# An antibody Fv against a Paenibacillus DUF3850 protein

The binder, an antibody Fv, covers a surface of the Paenibacillus DUF3850 domain-containing protein made largely of beta strands, together with a short stretch of helix and both ends of the chain. Nonpolar side chains lie among charged ones here, and exposed backbone offers partners for hydrogen bonds.

Target sequence: MTTHELKIHPKYFSAVVTGIKTFEVRKKDQDYKVGDVLLLKEFDPVTNKYTGGYVGREVTYIFDEQPFVPEGYVIMAIEPA

Starting design: VH: QVQLVQSGAEVKKPGSSVKVSCKASGGSISDGKVNWVRQAPGQGLEWMGGIIALYGRTNYAQKFQGRVTITADKSTSTAYMELSSLRSEDTAVYYCARGVRGSGGDYTYTFVWGQGTTVTVSS VL: QSVLTQPPSASGTPGQRVTISCSGSSSLGELFSVNWYQQLPGTAPKLLIYDMAVRASGVPDRFSGSKSGTSASLAISGLQSEDEADYYCAAFNFKSRAKVFGGGIKLTVL

Predicted complex (target, then binder):
Amino acid sequence: MTTHELKIHPKYFSAVVTGIKTFEVRKKDQDYKVGDVLLLKEFDPVTNKYTGGYVGREVTYIFDEQPFVPEGYVIMAIEPA
Amino acid sequence: QVQLVQSGAEVKKPGSSVKVSCKASGGSISDGKVNWVRQAPGQGLEWMGGIIALYGRTNYAQKFQGRVTITADKSTSTAYMELSSLRSEDTAVYYCARGVRGSGGDYTYTFVWGQGTTVTVSS
Amino acid sequence: QSVLTQPPSASGTPGQRVTISCSGSSSLGELFSVNWYQQLPGTAPKLLIYDMAVRASGVPDRFSGSKSGTSASLAISGLQSEDEADYYCAAFNFKSRAKVFGGGIKLTVL
Repeated sequence: MTTHELKIHPKYFSAVVTGIKTFEVRKKDQDYKVGDVLLLKEFDPVTNKYTGGYVGREVTYIFDEQPFVPEGYVIMAIEPA
Repeated sequence: QVQLVQSGAEVKKPGSSVKVSCKASGGSISDGKVNWVRQAPGQGLEWMGGIIALYGRTNYAQKFQGRVTITADKSTSTAYMELSSLRSEDTAVYYCARGVRGSGGDYTYTFVWGQGTTVTVSS
Repeated sequence: QSVLTQPPSASGTPGQRVTISCSGSSSLGELFSVNWYQQLPGTAPKLLIYDMAVRASGVPDRFSGSKSGTSASLAISGLQSEDEADYYCAAFNFKSRAKVFGGGIKLTVL
């Protein structure tokens, strides 16, 4: 079980916080598993700085089936940690 | 709406085990993480562990590692918590709980809790 | 082990605003995923606040949460006699993947 610290842009961060965005789409540059925790840190690409906003999410489901998800990508369902 | 119904009260002797059940209705036990929380008489809440039933993935509080086993049976939509080597300090109400989202256009979150299972450990 | 500290009790009068605190130990560092729970006598706990400040479904807006450094607060405005309960903070320890509860605080409405 692993904690993944991930940048998330303000638009998507807001959607996750409000609860409308219940998933994350990521490249498989880390070994994501169900039960892992995502620490989503808000990062503003315009200012090139972390805003100080962050939320924790637990991965509850993983979907990476082709052709629906491009090779090397994963979709993860998330819940508040 | 999801409801969680737990098994009945139990009286146990020190050194024995207890297995508490938590059956989901109005939704599947597999739709998220089930957490187990206990509360000793007159004391606070204590998280024991949880399971993501769809994958059989568990995590446990360090205090209970080696004594607690959390499982799920997807066919009956039931989660289980088994605590072994019982001591008098394990006397508590045991709760299962899981997160759910609000209905309609409200995407906010809450927990649904079982009614609690009283386990008394006495000689 | 990391500990969340709450004062054992607090009190307020109807109509007033009360603030309940929760402090993490230095070893816990910055608090993450702070939740607040209400427990009425003889009942299961109820989630009030998650993610530091987000009200759970069905919770009235007189309940609010905030964070400052290693501390979190629950504020209750327009205090009602029905608010007399135990209140618990909880935080998620991302390294251990464990939920940690504070010791609870008994709120009396006078």

All structures here are modeled, so read every effect on binding as a prediction rather than a measurement. Binder residues carry H: or L: for the heavy or light chain, target residues have no prefix, and numbering is sequential along each chain.

At the start, CDR-H2 covers V34 and Y61, CDR-H3 reaches G19, T22 and P80, and light-chain aromatics rest on V37, L39 and Y54. Salt bridges join H:K33 to E58 and L:D51 to R57. Each round edits the parent, meaning the best design so far.

Round 1. H:R57F + H:Y109N + L:D51Y weakens predicted binding. H:F57 reaches M1 and G35 but gives up a hydrogen bond to the V34 backbone, and H:N109 loses the tyrosine's bond to E79. L:Y51 trades the R57 salt bridge for contact with F13, V17 and V55. The new packing may not repay the lost polar interactions, though no single edit can be blamed. The parent stays.

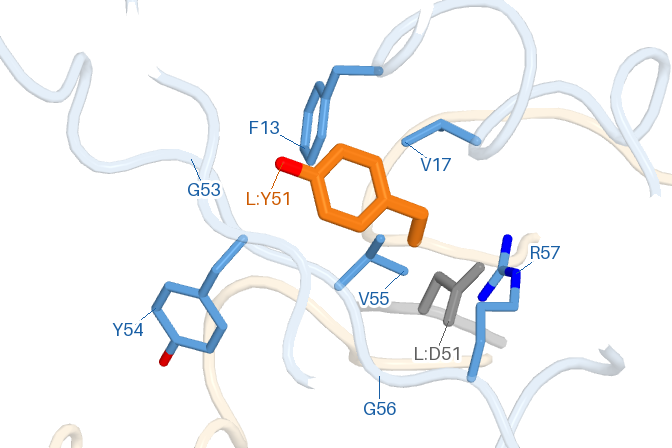
L:D51Y near F13, V17, V55 and R57, with the old side chain gray, the new one orange and target residues blue. Each close-up shows one of several predicted models, with close polar atoms joined by dashes; only those that persist from model to model count as bonds in the text.

Round 2. H:R101Y, in CDR-H3, is computed to be favorable. The arginine lies against T22, while the tyrosine also reaches G19 and P80. A flat ring plausibly covers this uncharged patch more fully than a flexible, charged chain. This variant becomes the parent.

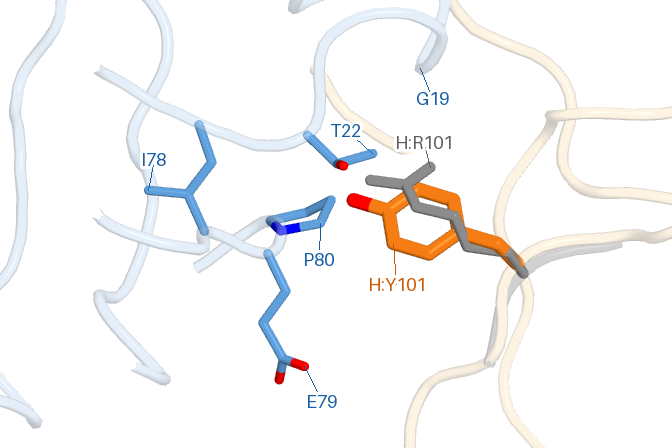
H:R101Y beside G19, T22 and P80.

Round 3. L:F94Y leaves predicted binding about the same. In the parent, this CDR-L3 phenylalanine only grazes T3. The tyrosine contacts V37, L39, Y54 and G56 and forms hydrogen bonds with T3 and G56. The contacts do not explain why this brings no gain, and the edit is dropped.

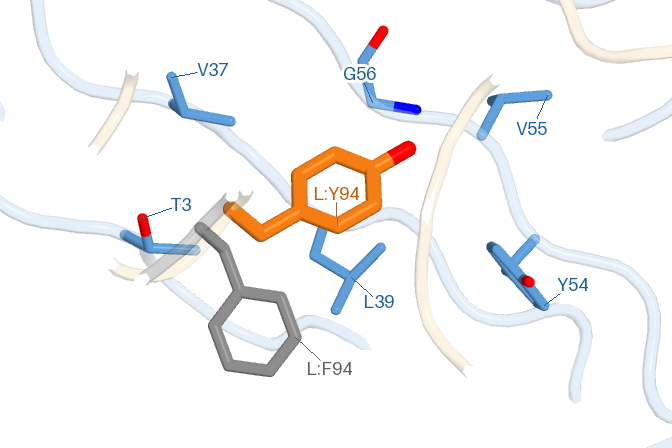
L:F94Y among T3, V37, L39, Y54 and G56.

Round 4. H:L54K is computed to be neutral and is not kept. Both residues rest against Y61 from CDR-H2, suggesting that lysine's hydrocarbon stem can stand in for leucine.

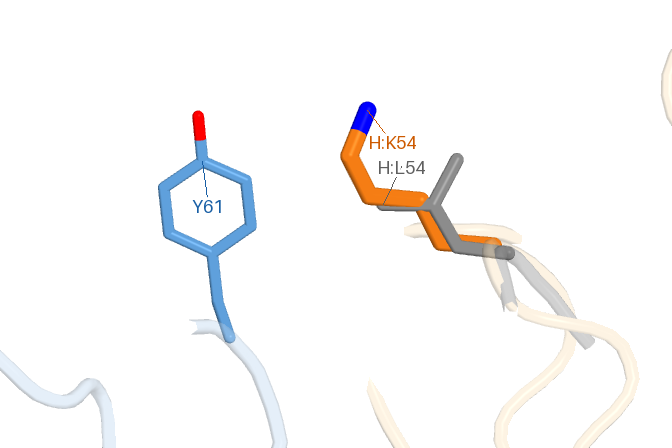
H:L54K next to Y61.

Round 5. With H:Y55G, predicted binding hardly changes. This CDR-H2 tyrosine lies against V34 and Y61 and hydrogen-bonds to the I62 backbone, whereas glycine merely brushes V34. Even a well-connected side chain can apparently contribute little overall. The parent keeps its tyrosine.

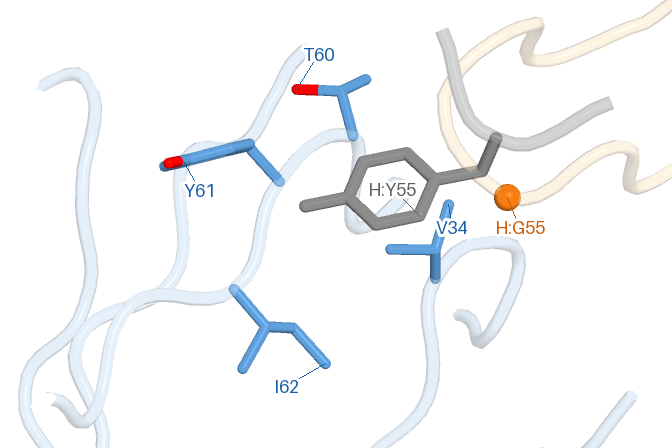
H:Y55G with V34, Y61 and I62.

Round 6. H:G99W makes predicted binding stronger. The glycine, at the base of CDR-H3, has no lasting target contact. Tryptophan presses against E79 and P80 and hydrogen-bonds to the P80 backbone, probably filling vacant space with a ring that also carries a donor. Bonds also appear from H:Y101 and L:K99 to the backbones of G19 and A81, respectively. The edit is carried forward.

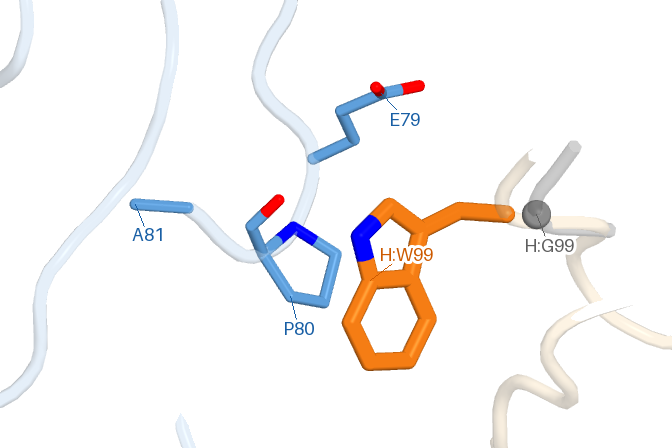
H:G99W beside E79, P80 and A81.

Round 7. H:Y55L + H:W99D + L:N35T is computed to be strongly unfavorable and is discarded. The variant cannot be placed reliably on the target, so its contacts are unknown. Since H:Y55 tolerates glycine and L:N35 only skims A81, suspicion falls on replacing tryptophan with a negative charge near E79, but this round does not isolate that edit.

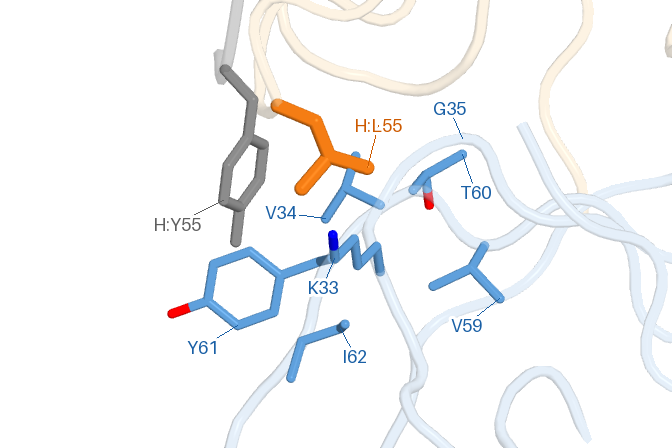
H:Y55L near V34, Y61 and I62, with the variant overlaid on the parent's pose.

Round 8. H:Y109L + H:F111P + L:S33I has little effect on predicted binding. H:L109 preserves the tyrosine's packing against E79 and P80, and neither H:F111 nor H:P111 holds a target contact. L:I33 gains contact with Y54, V55 and G56, while H:Y101 and H:Y107 let go of G19. Gains and losses may cancel, and the parent stands.

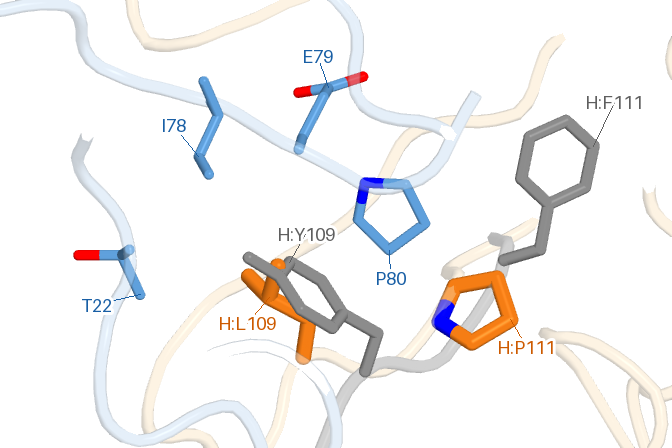
H:Y109L + H:F111P with T22, I78, E79 and P80.

Round 9. With H:Y107I + L:L31V + L:R97W, predicted binding is weaker. The smaller H:I107 loosens contact with G19 and I20, as L:V31 does with L39 and Y54. L:W97 spreads over M1, T2, T3 and V37 but lacks the arginine's bond to the M1 backbone. Any of these losses could matter, and none of the edits is kept.

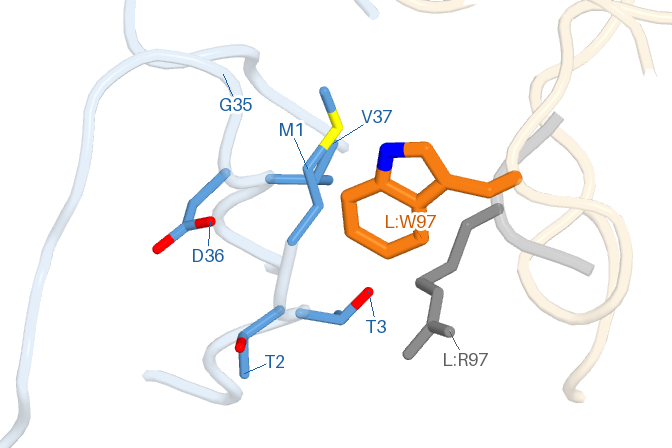
L:R97W near M1, T2, T3 and V37.

Round 10. H:T108R is computed to make little difference. Neither residue at this CDR-H3 position engages the target steadily, which likely leaves the added charge without a partner. Threonine stays.

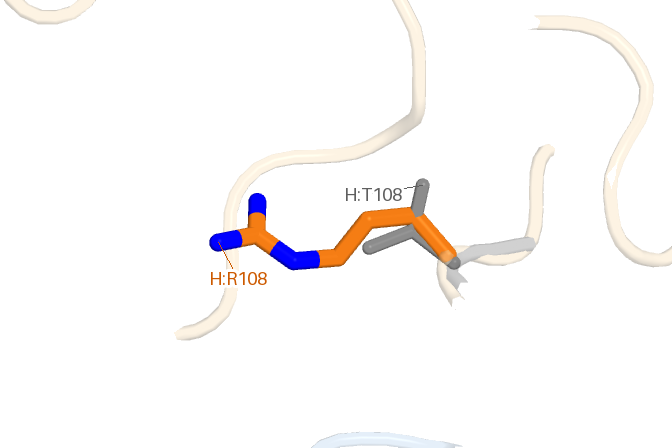
H:T108R, with no target residue close enough to draw.

Round 11. H:W99Q makes predicted binding much weaker. Glutamine still touches E79 and bonds to the P80 backbone, but no longer lies against the proline. The light chain also loses the contacts of L:D51 with V55 and L:K99 with A81. Tryptophan's value therefore seems to go beyond its hydrogen bond, and the parent retains it.

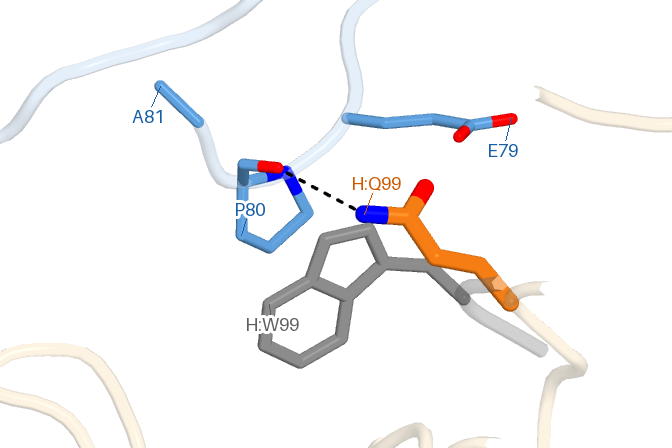
H:W99Q beside E79, P80 and A81.

Round 12. H:R57K + H:Y101R + L:R97H is computed to be favorable. H:K57 keeps the V34 backbone bond. H:R101, the starting residue again, retains the G19 backbone bond and T22 contact but not the ring's packing against G19. L:H97 exchanges a bond to M1 for one to T3 and adds contact with T2. Elsewhere, the backbones of H:T108 and L:F94 gain bonds to T18 and T3, respectively. Credit cannot be divided, and all three edits enter the parent.

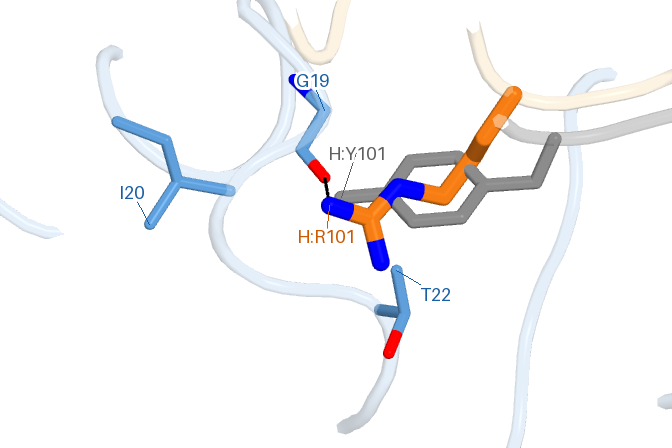
H:Y101R near G19, I20 and T22.

Round 13. With H:W99K, predicted binding weakens. Lysine bonds to the P80 backbone and touches the proline, but loses contact with E79 and forms no salt bridge to it. A narrow chain apparently cannot cover both residues as the indole does. The edit is rejected.

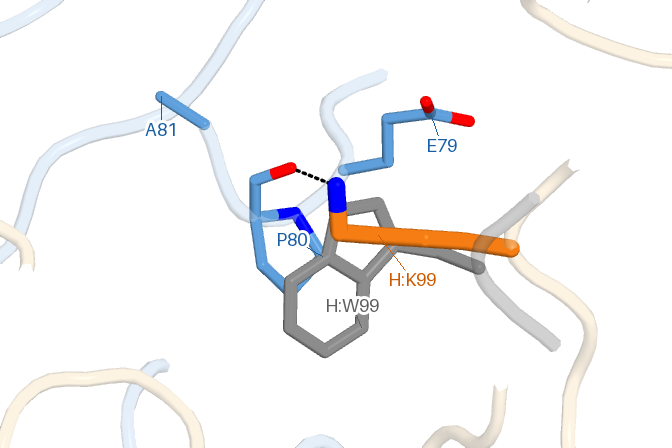
H:W99K beside E79, P80 and A81.

Round 14. H:D31N + L:L31W + L:D51E leaves predicted binding roughly level. H:N31, like the aspartate, only skirts T60 and E79. L:W31 keeps the contacts with L39 and Y54 and adds K41, while L:E51 preserves the R57 salt bridge. Each replacement seems to do its predecessor's job, and the parent is unchanged.

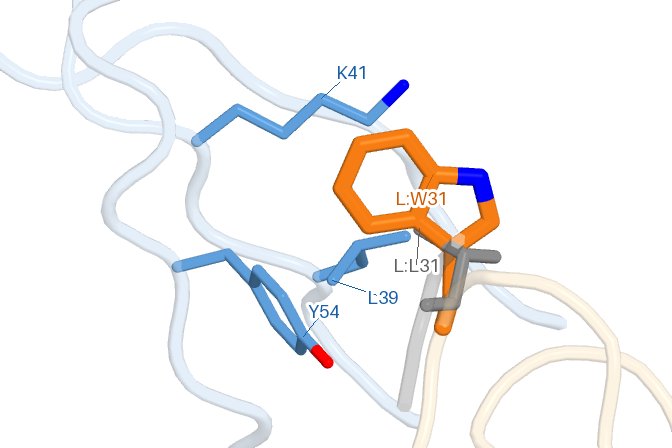
L:L31W with L39, K41 and Y54.

Round 15. H:K57V is computed to be neutral. Valine replaces the hydrogen bond to the V34 backbone with nonpolar contact on the same residue, as CDR-L1 contacts rearrange around Y54. Either way of meeting V34 appears acceptable, and lysine remains.

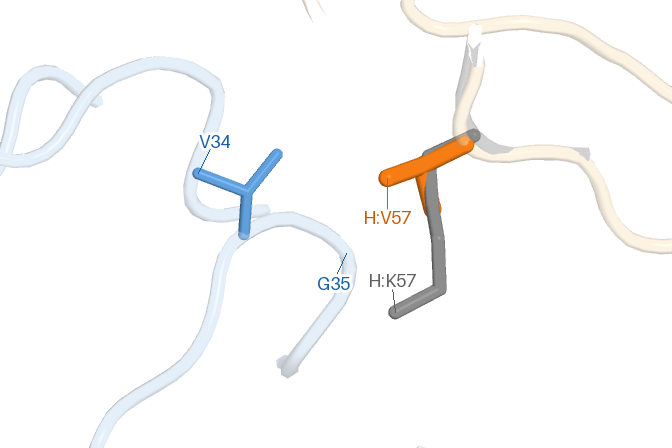
H:K57V next to V34 and G35.

Round 16. H:D31E leaves predicted binding essentially unchanged. The CDR-H1 aspartate is only marginally in reach of T60 and E79, and glutamate makes no lasting contact, so this position probably contributes little. The edit is not adopted.

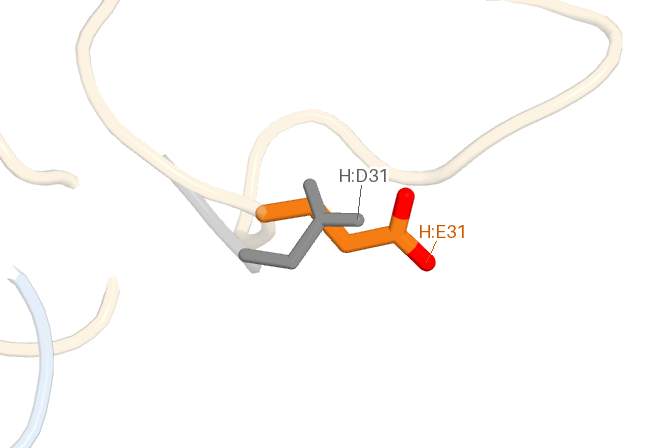
H:D31E, with no target residue near enough to show.

Round 17. H:Y109R + L:F32L + L:S33N is computed to be about neutral. H:R109 keeps contact with P80 but loses G19, and the bond between H:T108 and T18 disappears. L:L32 retains its backbone bond to Y54, and L:N33 adds a bond to that residue's backbone, perhaps offsetting the losses. The parent is retained.

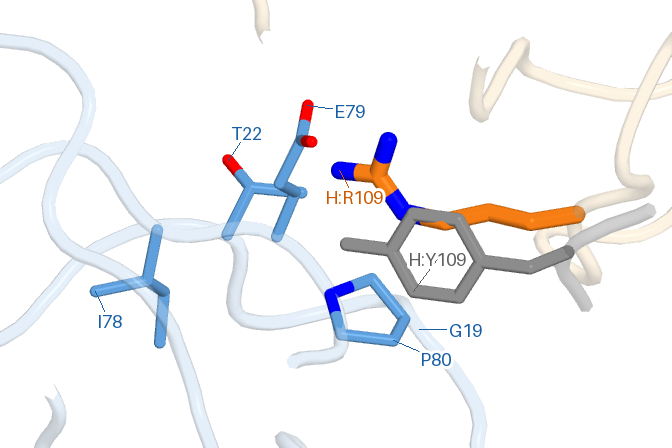
H:Y109R near G19, T22, E79 and P80.

The best design overall is the variant from round 12, which differs from the start by H:R57K + H:G99W + L:R97H. Its predicted binding is much stronger than the start's, and its interface is modeled with confidence.

Final design: VH: QVQLVQSGAEVKKPGSSVKVSCKASGGSISDGKVNWVRQAPGQGLEWMGGIIALYGKTNYAQKFQGRVTITADKSTSTAYMELSSLRSEDTAVYYCARWVRGSGGDYTYTFVWGQGTTVTVSS VL: QSVLTQPPSASGTPGQRVTISCSGSSSLGELFSVNWYQQLPGTAPKLLIYDMAVRASGVPDRFSGSKSGTSASLAISGLQSEDEADYYCAAFNFKSHAKVFGGGIKLTVL

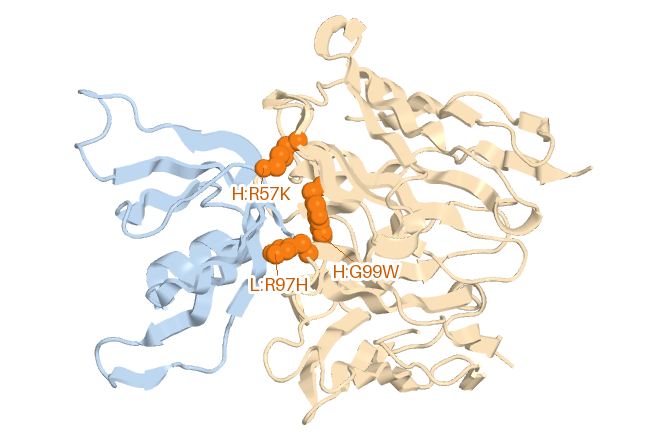
The final complex, with the target pale blue, the binder pale orange and side chains that differ from the start as orange spheres.

Above all, the predictions favor H:W99, a broad aromatic side chain that covers E79 and P80 and bonds to the P80 backbone. Glycine, glutamine and lysine all fall short of it. They also favor H:K57, H:R101 and L:H97 as a set, supplying hydrogen bonds to V34, G19 and T3, although valine can replace H:K57.

Around these, the preferred model pairs a positive H:K33 with E58 and an acidic L:D51 with R57. It places H:Y107 on I20 and the nonpolar L:L31, L:F92 and L:F94 across V37, L39 and Y54. The predictions argue against combinations that remove the L:D51 charge or shrink H:Y107 and L:L31, though those edits are never tested alone. H:D31, H:L54, H:Y55 and H:T108 tolerate the replacements tried, and extra contacts alone, as with L:F94Y, do not ensure stronger predicted binding.